# Nanobody substitutions against a SEC7 domain-containing protein

Target, a SEC7 domain-containing protein: VHLTTFPLGQDYKNIPCGIPFCGVNYFMSKGIIDDSPKEIAKFIFCTRTLNWKKLRIYLDERRDVLDDLVTLHNFRNQFLPNALREFFRHIHAPEERGEYLETLITKFSHRFCACNPDLMRELGLSPDAVYVLCYSLILLSIDLTSPHVKNKMSKREFIRNTRRAAQNISEDFVGHLYDNIYLIGHVAA

Starting nanobody, numbered sequentially along its chain: DVQLVESGGGLVQPGGSLRLSCAASGDIFFIIERGWYRQAPGKQRELVATITRVGNTKYADSVKGRFTISRDNAKNTVYLQMNSLRPEDTAVYYCNAERLDARRGTLDYWGQGTLVTVSS

Predicted starting complex, target first:
């Protein structure tokens, strides 16, 4: 891929979506992108990423850009696991369980609830409950897809364990979450 | 694993005050609730106070208005401010953390306990 074919001096606000990501700092030094969290977030949202590891490090350092990137997602009427997959397509999940992953799930949970207020009222869910569901989906994803797990978690076990952690969630809703992971796969591939 | 260390216990006269601290270390991410429990000699361990991830608190009726749970997220520490202490508050106080777990939904972690004695 020829990353240097982008014309110098062109207004960075008109950069076409799909240009391979090769480093936000490089494009800023060439005057292609302003050092504005909103403009950087728009660039990232519209760009197919070549190096998700570098993007992860960048967003961990620039939480202002991360915040603006989260707000670009529209999760209205999306089923929770599908919304989470879309989120992780733009903001790649870390491999380790730590503060950055907690931050991502927290920001996603608030954004998802903000995009679906009627659904949250209907289901009696809050951002805290969605936080628990998202982490449970990540853990289920690993369990069902890892070759190192011999006794895969059953739907019944998943429902019981998830509802222990987030008590007022509908059994049917959690069951549909399980089916989605089983049928479609990992939420944070 | 989560490691919890209590401090601040001791001997105090009725009507006095103590502040207990519970510092958490280790695998401290995805903790959804922290709390204080106590166990008097010959009795079962009982809830004193809890605080959720978002800050919602709950108290046993016997301590409402006298005890306050709080936290300092930067220090991964939870506090129990105990005012107007009574002899019946005498117990070993244990801190607790409830963390999300893949196989069990949640796991509870406990400190070693700190003794609070309220007597003349």
């Amino acid at each position: 891929v020829h990353l240097t074919t982008f014309p110098l001096g062109q207004d960075y606000k008109n950069i076409p979506c799909g240009i391979p990501f090769c480093g936000v700092n490089y494009f800023m030094s060439k005057g292609i992108i302003d050092d504005s969290p909103k403009e950087i977030a728009k660039f990232i949202f519209c760009t197919r990423t070549l190096n998700w590891k570098k993007l992860r490090i960048y967003l961990d350092e620039r939480r202002d850009v991360l915040d603006d990137l989260v707000t670009l997602h529209n999760f209205r009427n999306q089923f929770l696991p599908n919304a989470l997959r879309e989120f992780f397509r733009h903001i790649h999940a870390p491999e380790e369980r730590g503060e950055y992953l907690e931050t991502l799930i927290t920001k996603f949970s608030h954004r998802f609830c903000a995009c679906n207020p009627d659904l949250m009222r209907e289901l009696g869910l809050s951002p805290d409950a969605v936080y628990v569901l998202c982490y449970s989906l990540i853990l289920l994803s690993i369990d069902l897809t890892s070759p190192h797990v011999k006794n895969k978690m059953s739907k019944r076990e998943f429902i019981r364990n998830t509802r222990r952690a987030a008590q007022n969630i509908s059994e049917d809703f959690v069951g549909h979450l399980y089916d989605n992971i089983y049928l479609i796969g990992h939420v944070a591939a | 694993d989560v490691q919890l260390v209590e401090s601040g216990g001791g001997l105090v006269q009725p009507g006095g005050s103590l502040r207990l601290s519970c510092a958490a270390s280790g695998d401290i991410f995805f903790i959804i609730e922290r709390g204080w429990y106590r166990q008097a000699p010959g009795k079962q361990r009982e809830l004193v106070a809890t605080i959720t991830r978002v800050g919602n608190t709950k108290y046993a009726d016997s301590v409402k208005g006298r005890f306050t749970i709080s936290r300092d997220n930067a220090k991964n520490t939870v506090y129990l401010q105990m005012n107007s202490l009574r002899p019946e508050d005498t117990a070993v106080y244990y801190c607790n953390a409830e963390r999300l777990d893949a196989r069990r939904g949640t796991l509870d972690y406990w400190g070693q306990g700190t003794l609070v004695t309220v007597s003349s």

All structures and binding outcomes here are computed, not measured.

## 1. F30W

In the binder's CDR1 loop, F30 nestles among target R97, L101, E102, I105, Y131 and Y135, with a backbone hydrogen bond to E102. Consider F30W. Does it raise, lower or preserve predicted binding?

Result: Lowers it. W30 keeps target R97 and Y135 but trades the other contacts for I138, L139 and I142, suggesting that the larger ring does not fit the original site. The starting nanobody remains the working design.

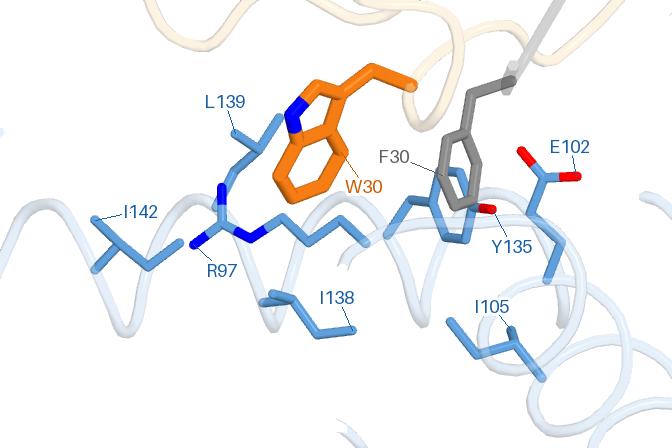
F30W beside target R97, E102, I105, Y135, I138, L139 and I142, with the old side chain gray, the new one orange and target residues blue. Dashes in these pictures mark polar contacts in a single prediction; the discussion ignores those that don't recur across predictions.

## 2. G105H

The binder's G105, in CDR3, only grazes target N161 and A165. Evaluate G105H: is it predicted to be a better binder, a worse binder or equivalent?

Result: A worse binder. The nanobody docks differently, and H105 finds no lasting partner. Glycine's small size or backbone freedom may help this loop settle.

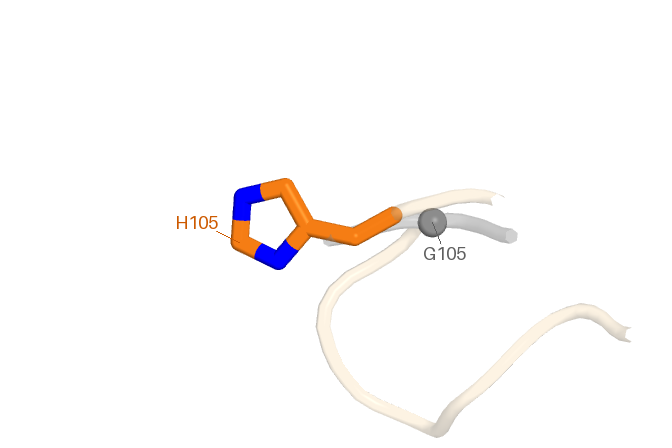
G105H, with the old binder laid onto the new pose and no target residue close enough to draw.

## 3. F30N

F30N puts a small polar amide in place of the CDR1 ring that lies against target L101, I105, Y131 and their neighbors. In predicted binding, is this an improvement or a regression?

Result: A regression. N30 keeps the backbone bond to target E102 and hydrogen-bonds to Y135, but most of the packing disappears. The added polar contact apparently cannot replace a buried ring.

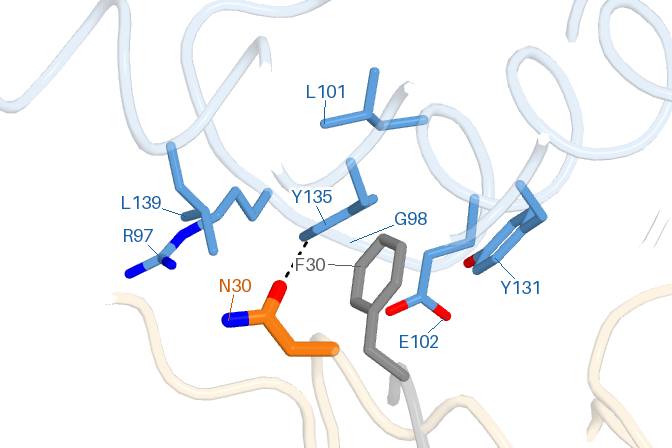
F30N with target R97, G98, L101, E102, Y131, Y135 and L139.

## 4. F29I

The binder's F29, in CDR1, rests on target G98, E99 and E102. Does F29I weaken or strengthen the modelled grip?

Result: Weakens it greatly. No reliable binding arrangement emerges, so contacts cannot explain the loss. Isoleucine is also hydrophobic, but its branch close to the backbone may fit poorly here.

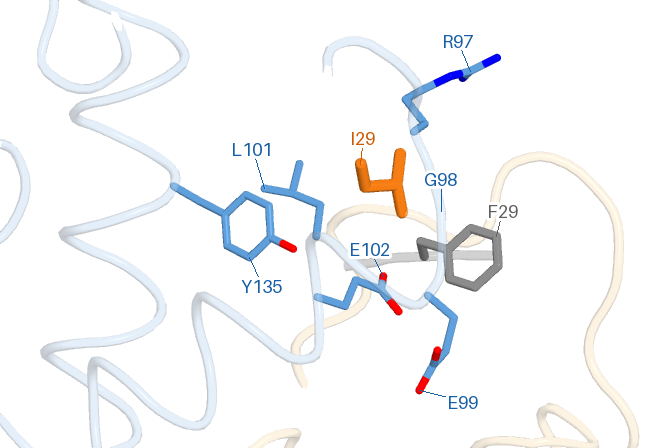
F29I with target R97, G98, E99, L101, E102 and Y135.

## 5. R103Y

In CDR3, the binder's R103 forms a salt bridge with target D143, hydrogen-bonds to the backbone of N151 and uses its own backbone to bond to N161. Is predicted binding increased, decreased or unchanged by R103Y?

Result: Decreased. Y103 holds no steady contact, and binder A102 leaves target L139. Tyrosine lacks the positive charge that probably anchors this loop.

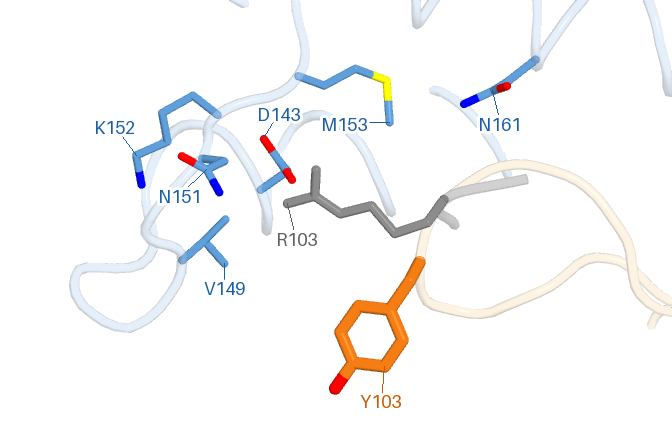
R103Y with target D143, V149, N151, K152, M153 and N161.

## 6. R99D

The binder's R99, in CDR3, sits near another positive charge, target R97. How does the charge-reversed R99D variant stack up against the working design on predicted binding?

Result: Behind it. D99 gains a salt bridge to target R97 and a hydrogen bond to Y135, but the pose shifts and binder F30 loses target E102 and Y131. The new charge pair seems to cost more elsewhere than it earns.

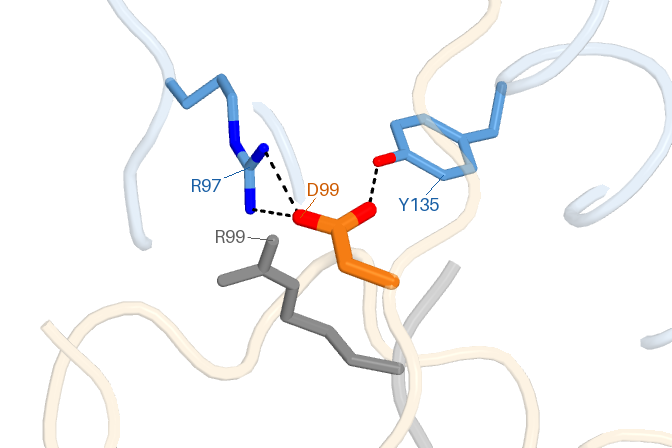
R99D with target R97 and Y135.

## 7. L100F

The binder's L100, in CDR3, lies against target V132 and Y135. Consider L100F. Does it raise, lower or preserve predicted binding?

Result: Roughly preserves it. F100 touches target Y135, S136, L139, T162 and A165. Elsewhere, binder I32 and T52 gain contacts while binder R53 loses its salt bridge to target D128. Gains and losses may cancel, and the working design keeps L100.

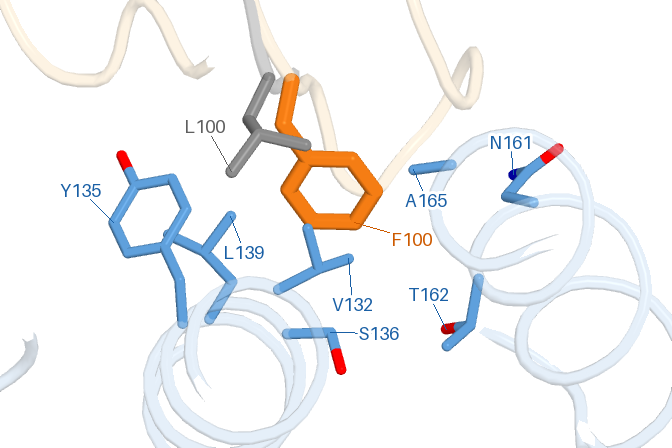
L100F with target V132, Y135, S136, L139, N161, T162 and A165.

## 8. R103S

R103S shortens and neutralizes the CDR3 side chain that reaches target D143 and N151. Is the predicted binder better, worse or equivalent?

Result: Far worse. The nanobody can no longer be placed with confidence. Serine presumably has neither the reach nor the charge to engage target D143.

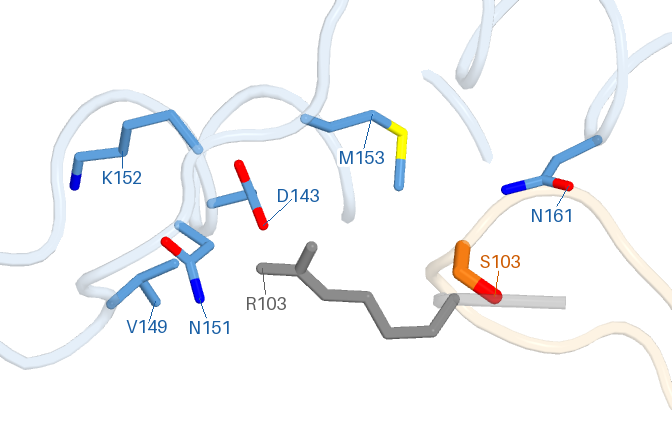
R103S laid onto the earlier design's pose, with target D143, V149, N151, K152, M153 and N161.

## 9. L100S

L100S puts a small polar residue where the CDR3 leucine meets target V132 and Y135. In predicted binding, is this an improvement or a regression?

Result: A large regression. The modelled complex has no dependable pose. This hydrophobic patch probably needs a substantial nonpolar side chain to cover it.

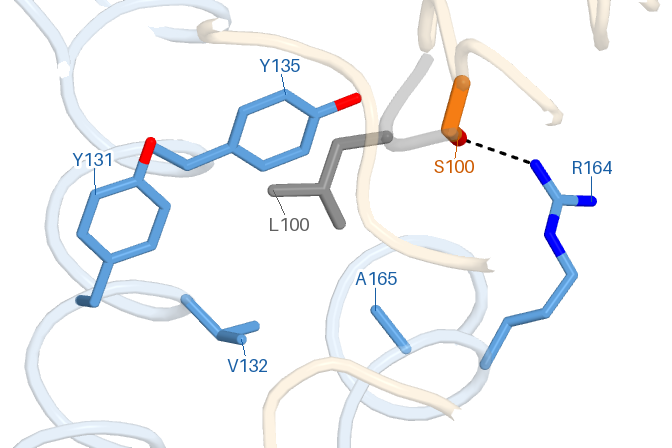
L100S with target Y131, V132, Y135, R164 and A165.

## 10. D27F

The binder's D27, in CDR1, makes a salt bridge with target R97. Does D27F weaken or strengthen the modelled grip?

Result: Weakens it. F27 finds no stable contact, and binder F30 slips off target I105 and Y131. The substitution appears to give up a charge pair while disturbing nearby packing.

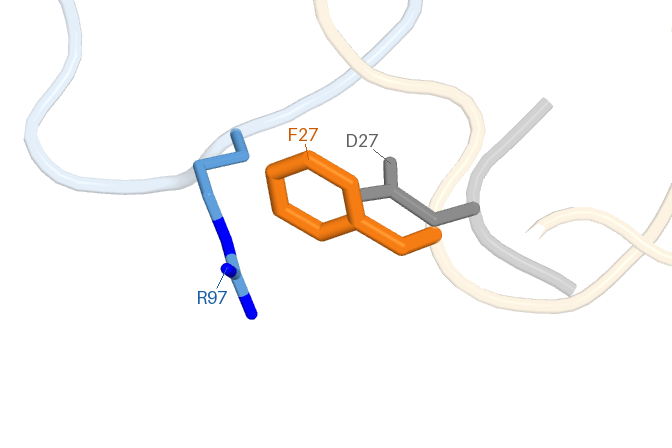
D27F with target R97.

## 11. D101N

The binder's D101, in CDR3, just brushes target L139. Classify predicted binding after D101N: increased, decreased or unchanged?

Result: Increased, and D101N joins the working design. N101 only skims target L139 and N161, so its own contacts do not explain the gain. The pose shifts: binder F29 moves from target G98 and E99 to R97, L101 and I105, and binder D27 loses its salt bridge. Removing a charge beside a hydrophobic surface may help.

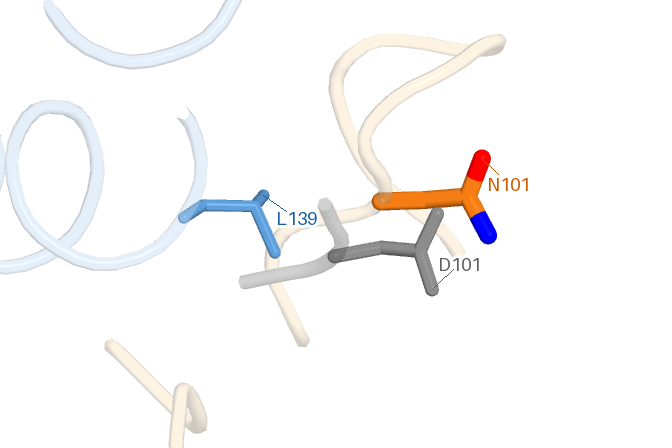
D101N with target L139.

## 12. T106V

The binder's T106, in CDR3, leans on target A165. T106V exchanges its hydroxyl for a methyl group. How does this variant compare with the working design on predicted binding?

Result: Behind it. V106 still touches target A165, but a backbone hydrogen bond to target N161 passes from binder G105 to R103, and binder F29 loses target I138. These changes offer no clear explanation.

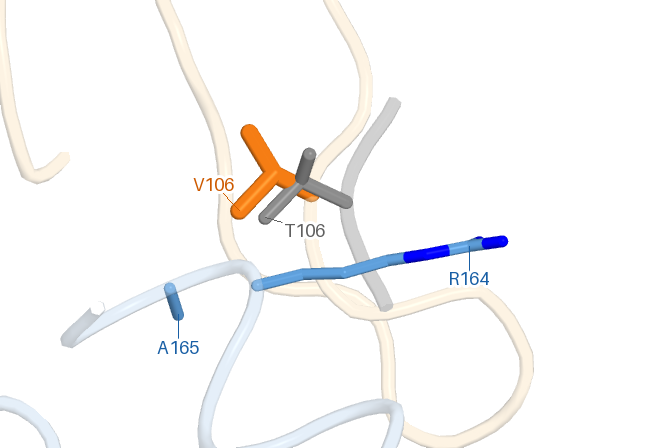
T106V with target R164 and A165.

## 13. T52N

In the working design, T52 of CDR2 sits against target D128 and hydrogen-bonds to it. Consider T52N. Does it raise, lower or preserve predicted binding?

Result: Lowers it sharply. The docking becomes uncertain. Asparagine can also donate hydrogen bonds, so the site may depend on threonine's particular shape and shorter reach.

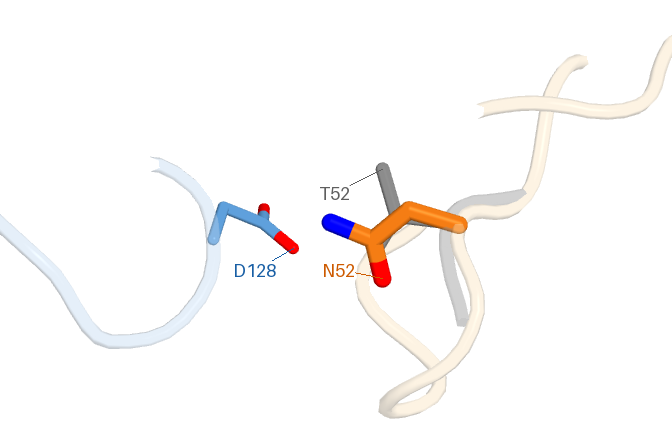
T52N laid onto the earlier design's pose, with target D128.

## 14. N56T

The binder's N56, also in CDR2, both touches and hydrogen-bonds to target D128. Evaluate N56T: is the predicted binder better, worse or equivalent?

Result: Better, and N56T is carried forward. T56 keeps the hydrogen bond without the packing, while binder F29 loses target I138. A compact hydroxyl may meet the carboxylate more comfortably, though the contacts alone do not account for the gain.

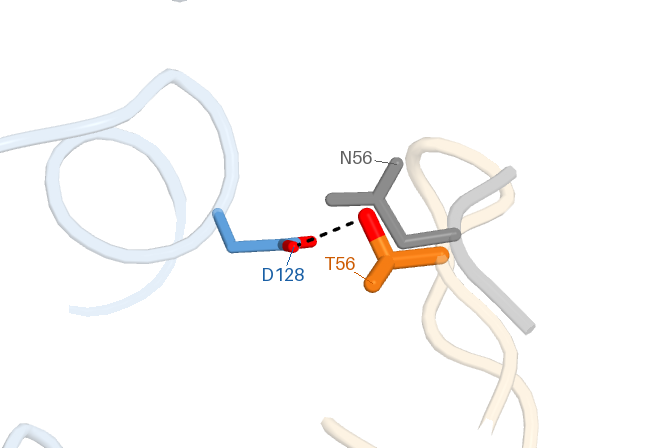
N56T with target D128.

## 15. V54L

In CDR2, the binder's V54 contacts target D128 and Y131. In predicted binding, is V54L an improvement or a regression?

Result: An improvement, so the working design takes V54L. L54 keeps both contacts and extends to target T106, H110 and P127, probably filling space that valine cannot reach. Binder F29 also returns to target G98 and E99.

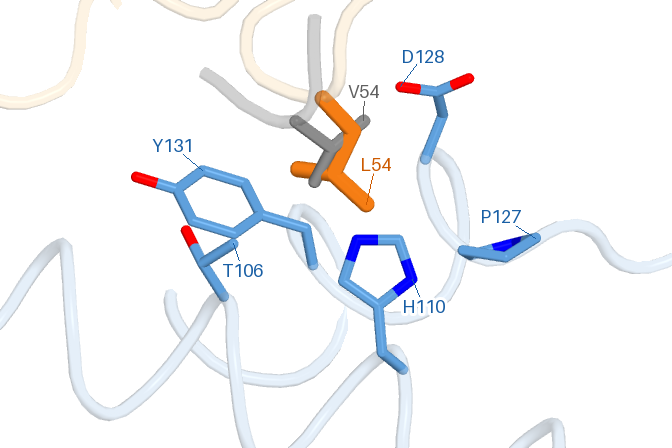
V54L with target T106, H110, P127, D128 and Y131.

## 16. L100V

L100V shortens the CDR3 side chain lying on target V132 and Y135 while keeping it nonpolar. Does this weaken or strengthen the modelled grip?

Result: Weakens it. V100 touches target Y135 and L139 but loses V132, and binder F30 loses target L101. Together with the phenylalanine and serine variants, this suggests a need for a hydrophobic residue at least as large as leucine.

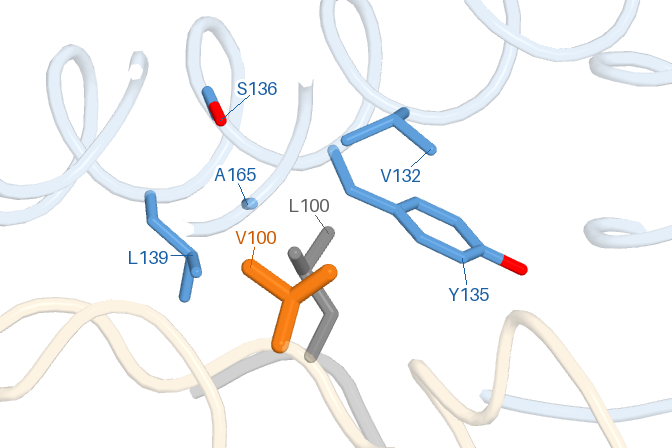
L100V with target V132, Y135, S136, L139 and A165.

## 17. I31W

The binder's I31, in CDR1, makes only glancing contact with target E102. Is predicted binding increased, decreased or unchanged by I31W?

Result: Greatly decreased. W31 hardly engages target E102 and Y131, while its binder neighbors F30 and I32 both lose target Y131. The bulky ring may distort the loop that positions them.

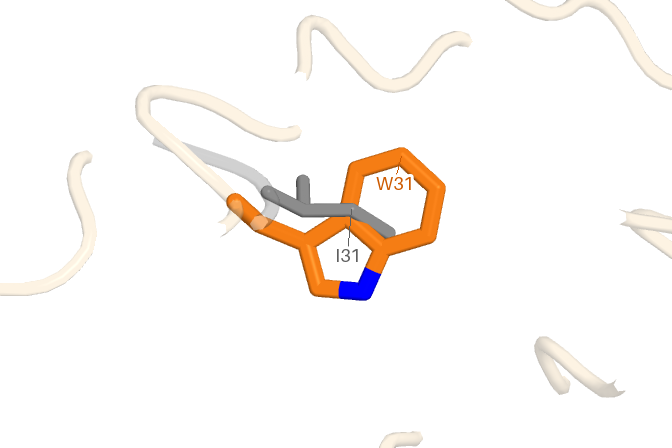
I31W, with no target residue close enough to draw.

## 18. F29R

F29R replaces the CDR1 ring on target G98, E99 and E102 with a long, positive side chain. How does it stack up against the working design on predicted binding?

Result: Roughly level, and F29 stays. R29 touches target G98 and hydrogen-bonds to the backbone of R97. Binder R53 gains hydrogen bonds to target T106 and Y131, while binder F30 loses target I105. The polar contacts may offset the lost packing.

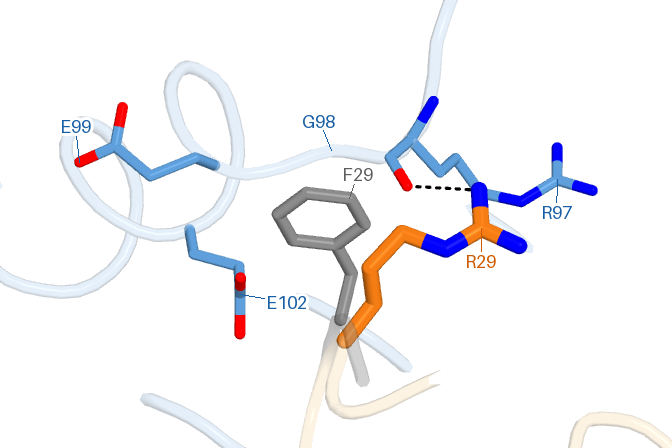
F29R with target R97, G98, E99 and E102.

## What this target wants from a binder

The best design carries D101N, N56T and V54L. It is predicted to bind far better than the starting nanobody, with a confidently modelled interface.

Final sequence: DVQLVESGGGLVQPGGSLRLSCAASGDIFFIIERGWYRQAPGKQRELVATITRLGTTKYADSVKGRFTISRDNAKNTVYLQMNSLRPEDTAVYYCNAERLNARRGTLDYWGQGTLVTVSS

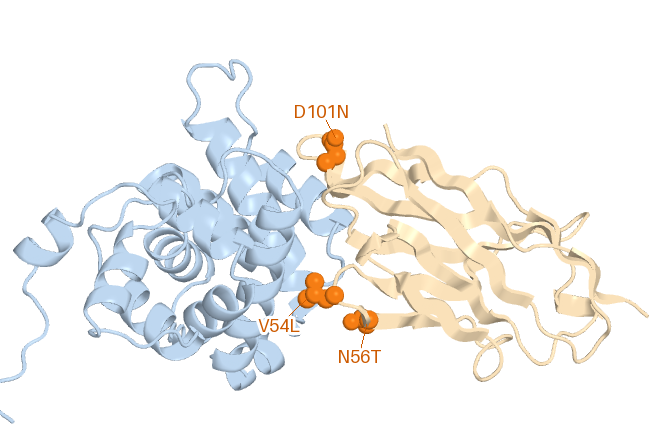
The whole final complex, with the target pale blue, the binder pale orange and the side chains changed by V54L, N56T and D101N as orange spheres.

In CDR1, the predictions favor phenylalanine at binder position 30, seated among target L101, I105, Y131 and Y135, with binder I32 alongside on target Y131 and V132. Position 29 accepts phenylalanine or arginine, whereas isoleucine fares badly in the starting design.

In CDR2, they favor threonines at 52 and 56, both hydrogen-bonding to target D128, and a leucine at 54 that reaches target T106, H110 and P127. Binder R53 adds a salt bridge to target E102.

In CDR3, they favor a sizeable hydrophobic residue at 100, either leucine or phenylalanine, neutral asparagine over aspartate at 101, and arginine at 103 to pair with target D143. Binder G105 and T106 outperform the replacements tried.

The predictions argue against shrinking binder F30, L100 or R103, putting tyrosine at 103 or asparagine at 52, and adding aromatic bulk at 27, 30, 31 or 105. They also caution against judging a substitution by its own contacts: R99D gains a salt bridge yet is predicted to bind worse, while the favored changes are all modest ones.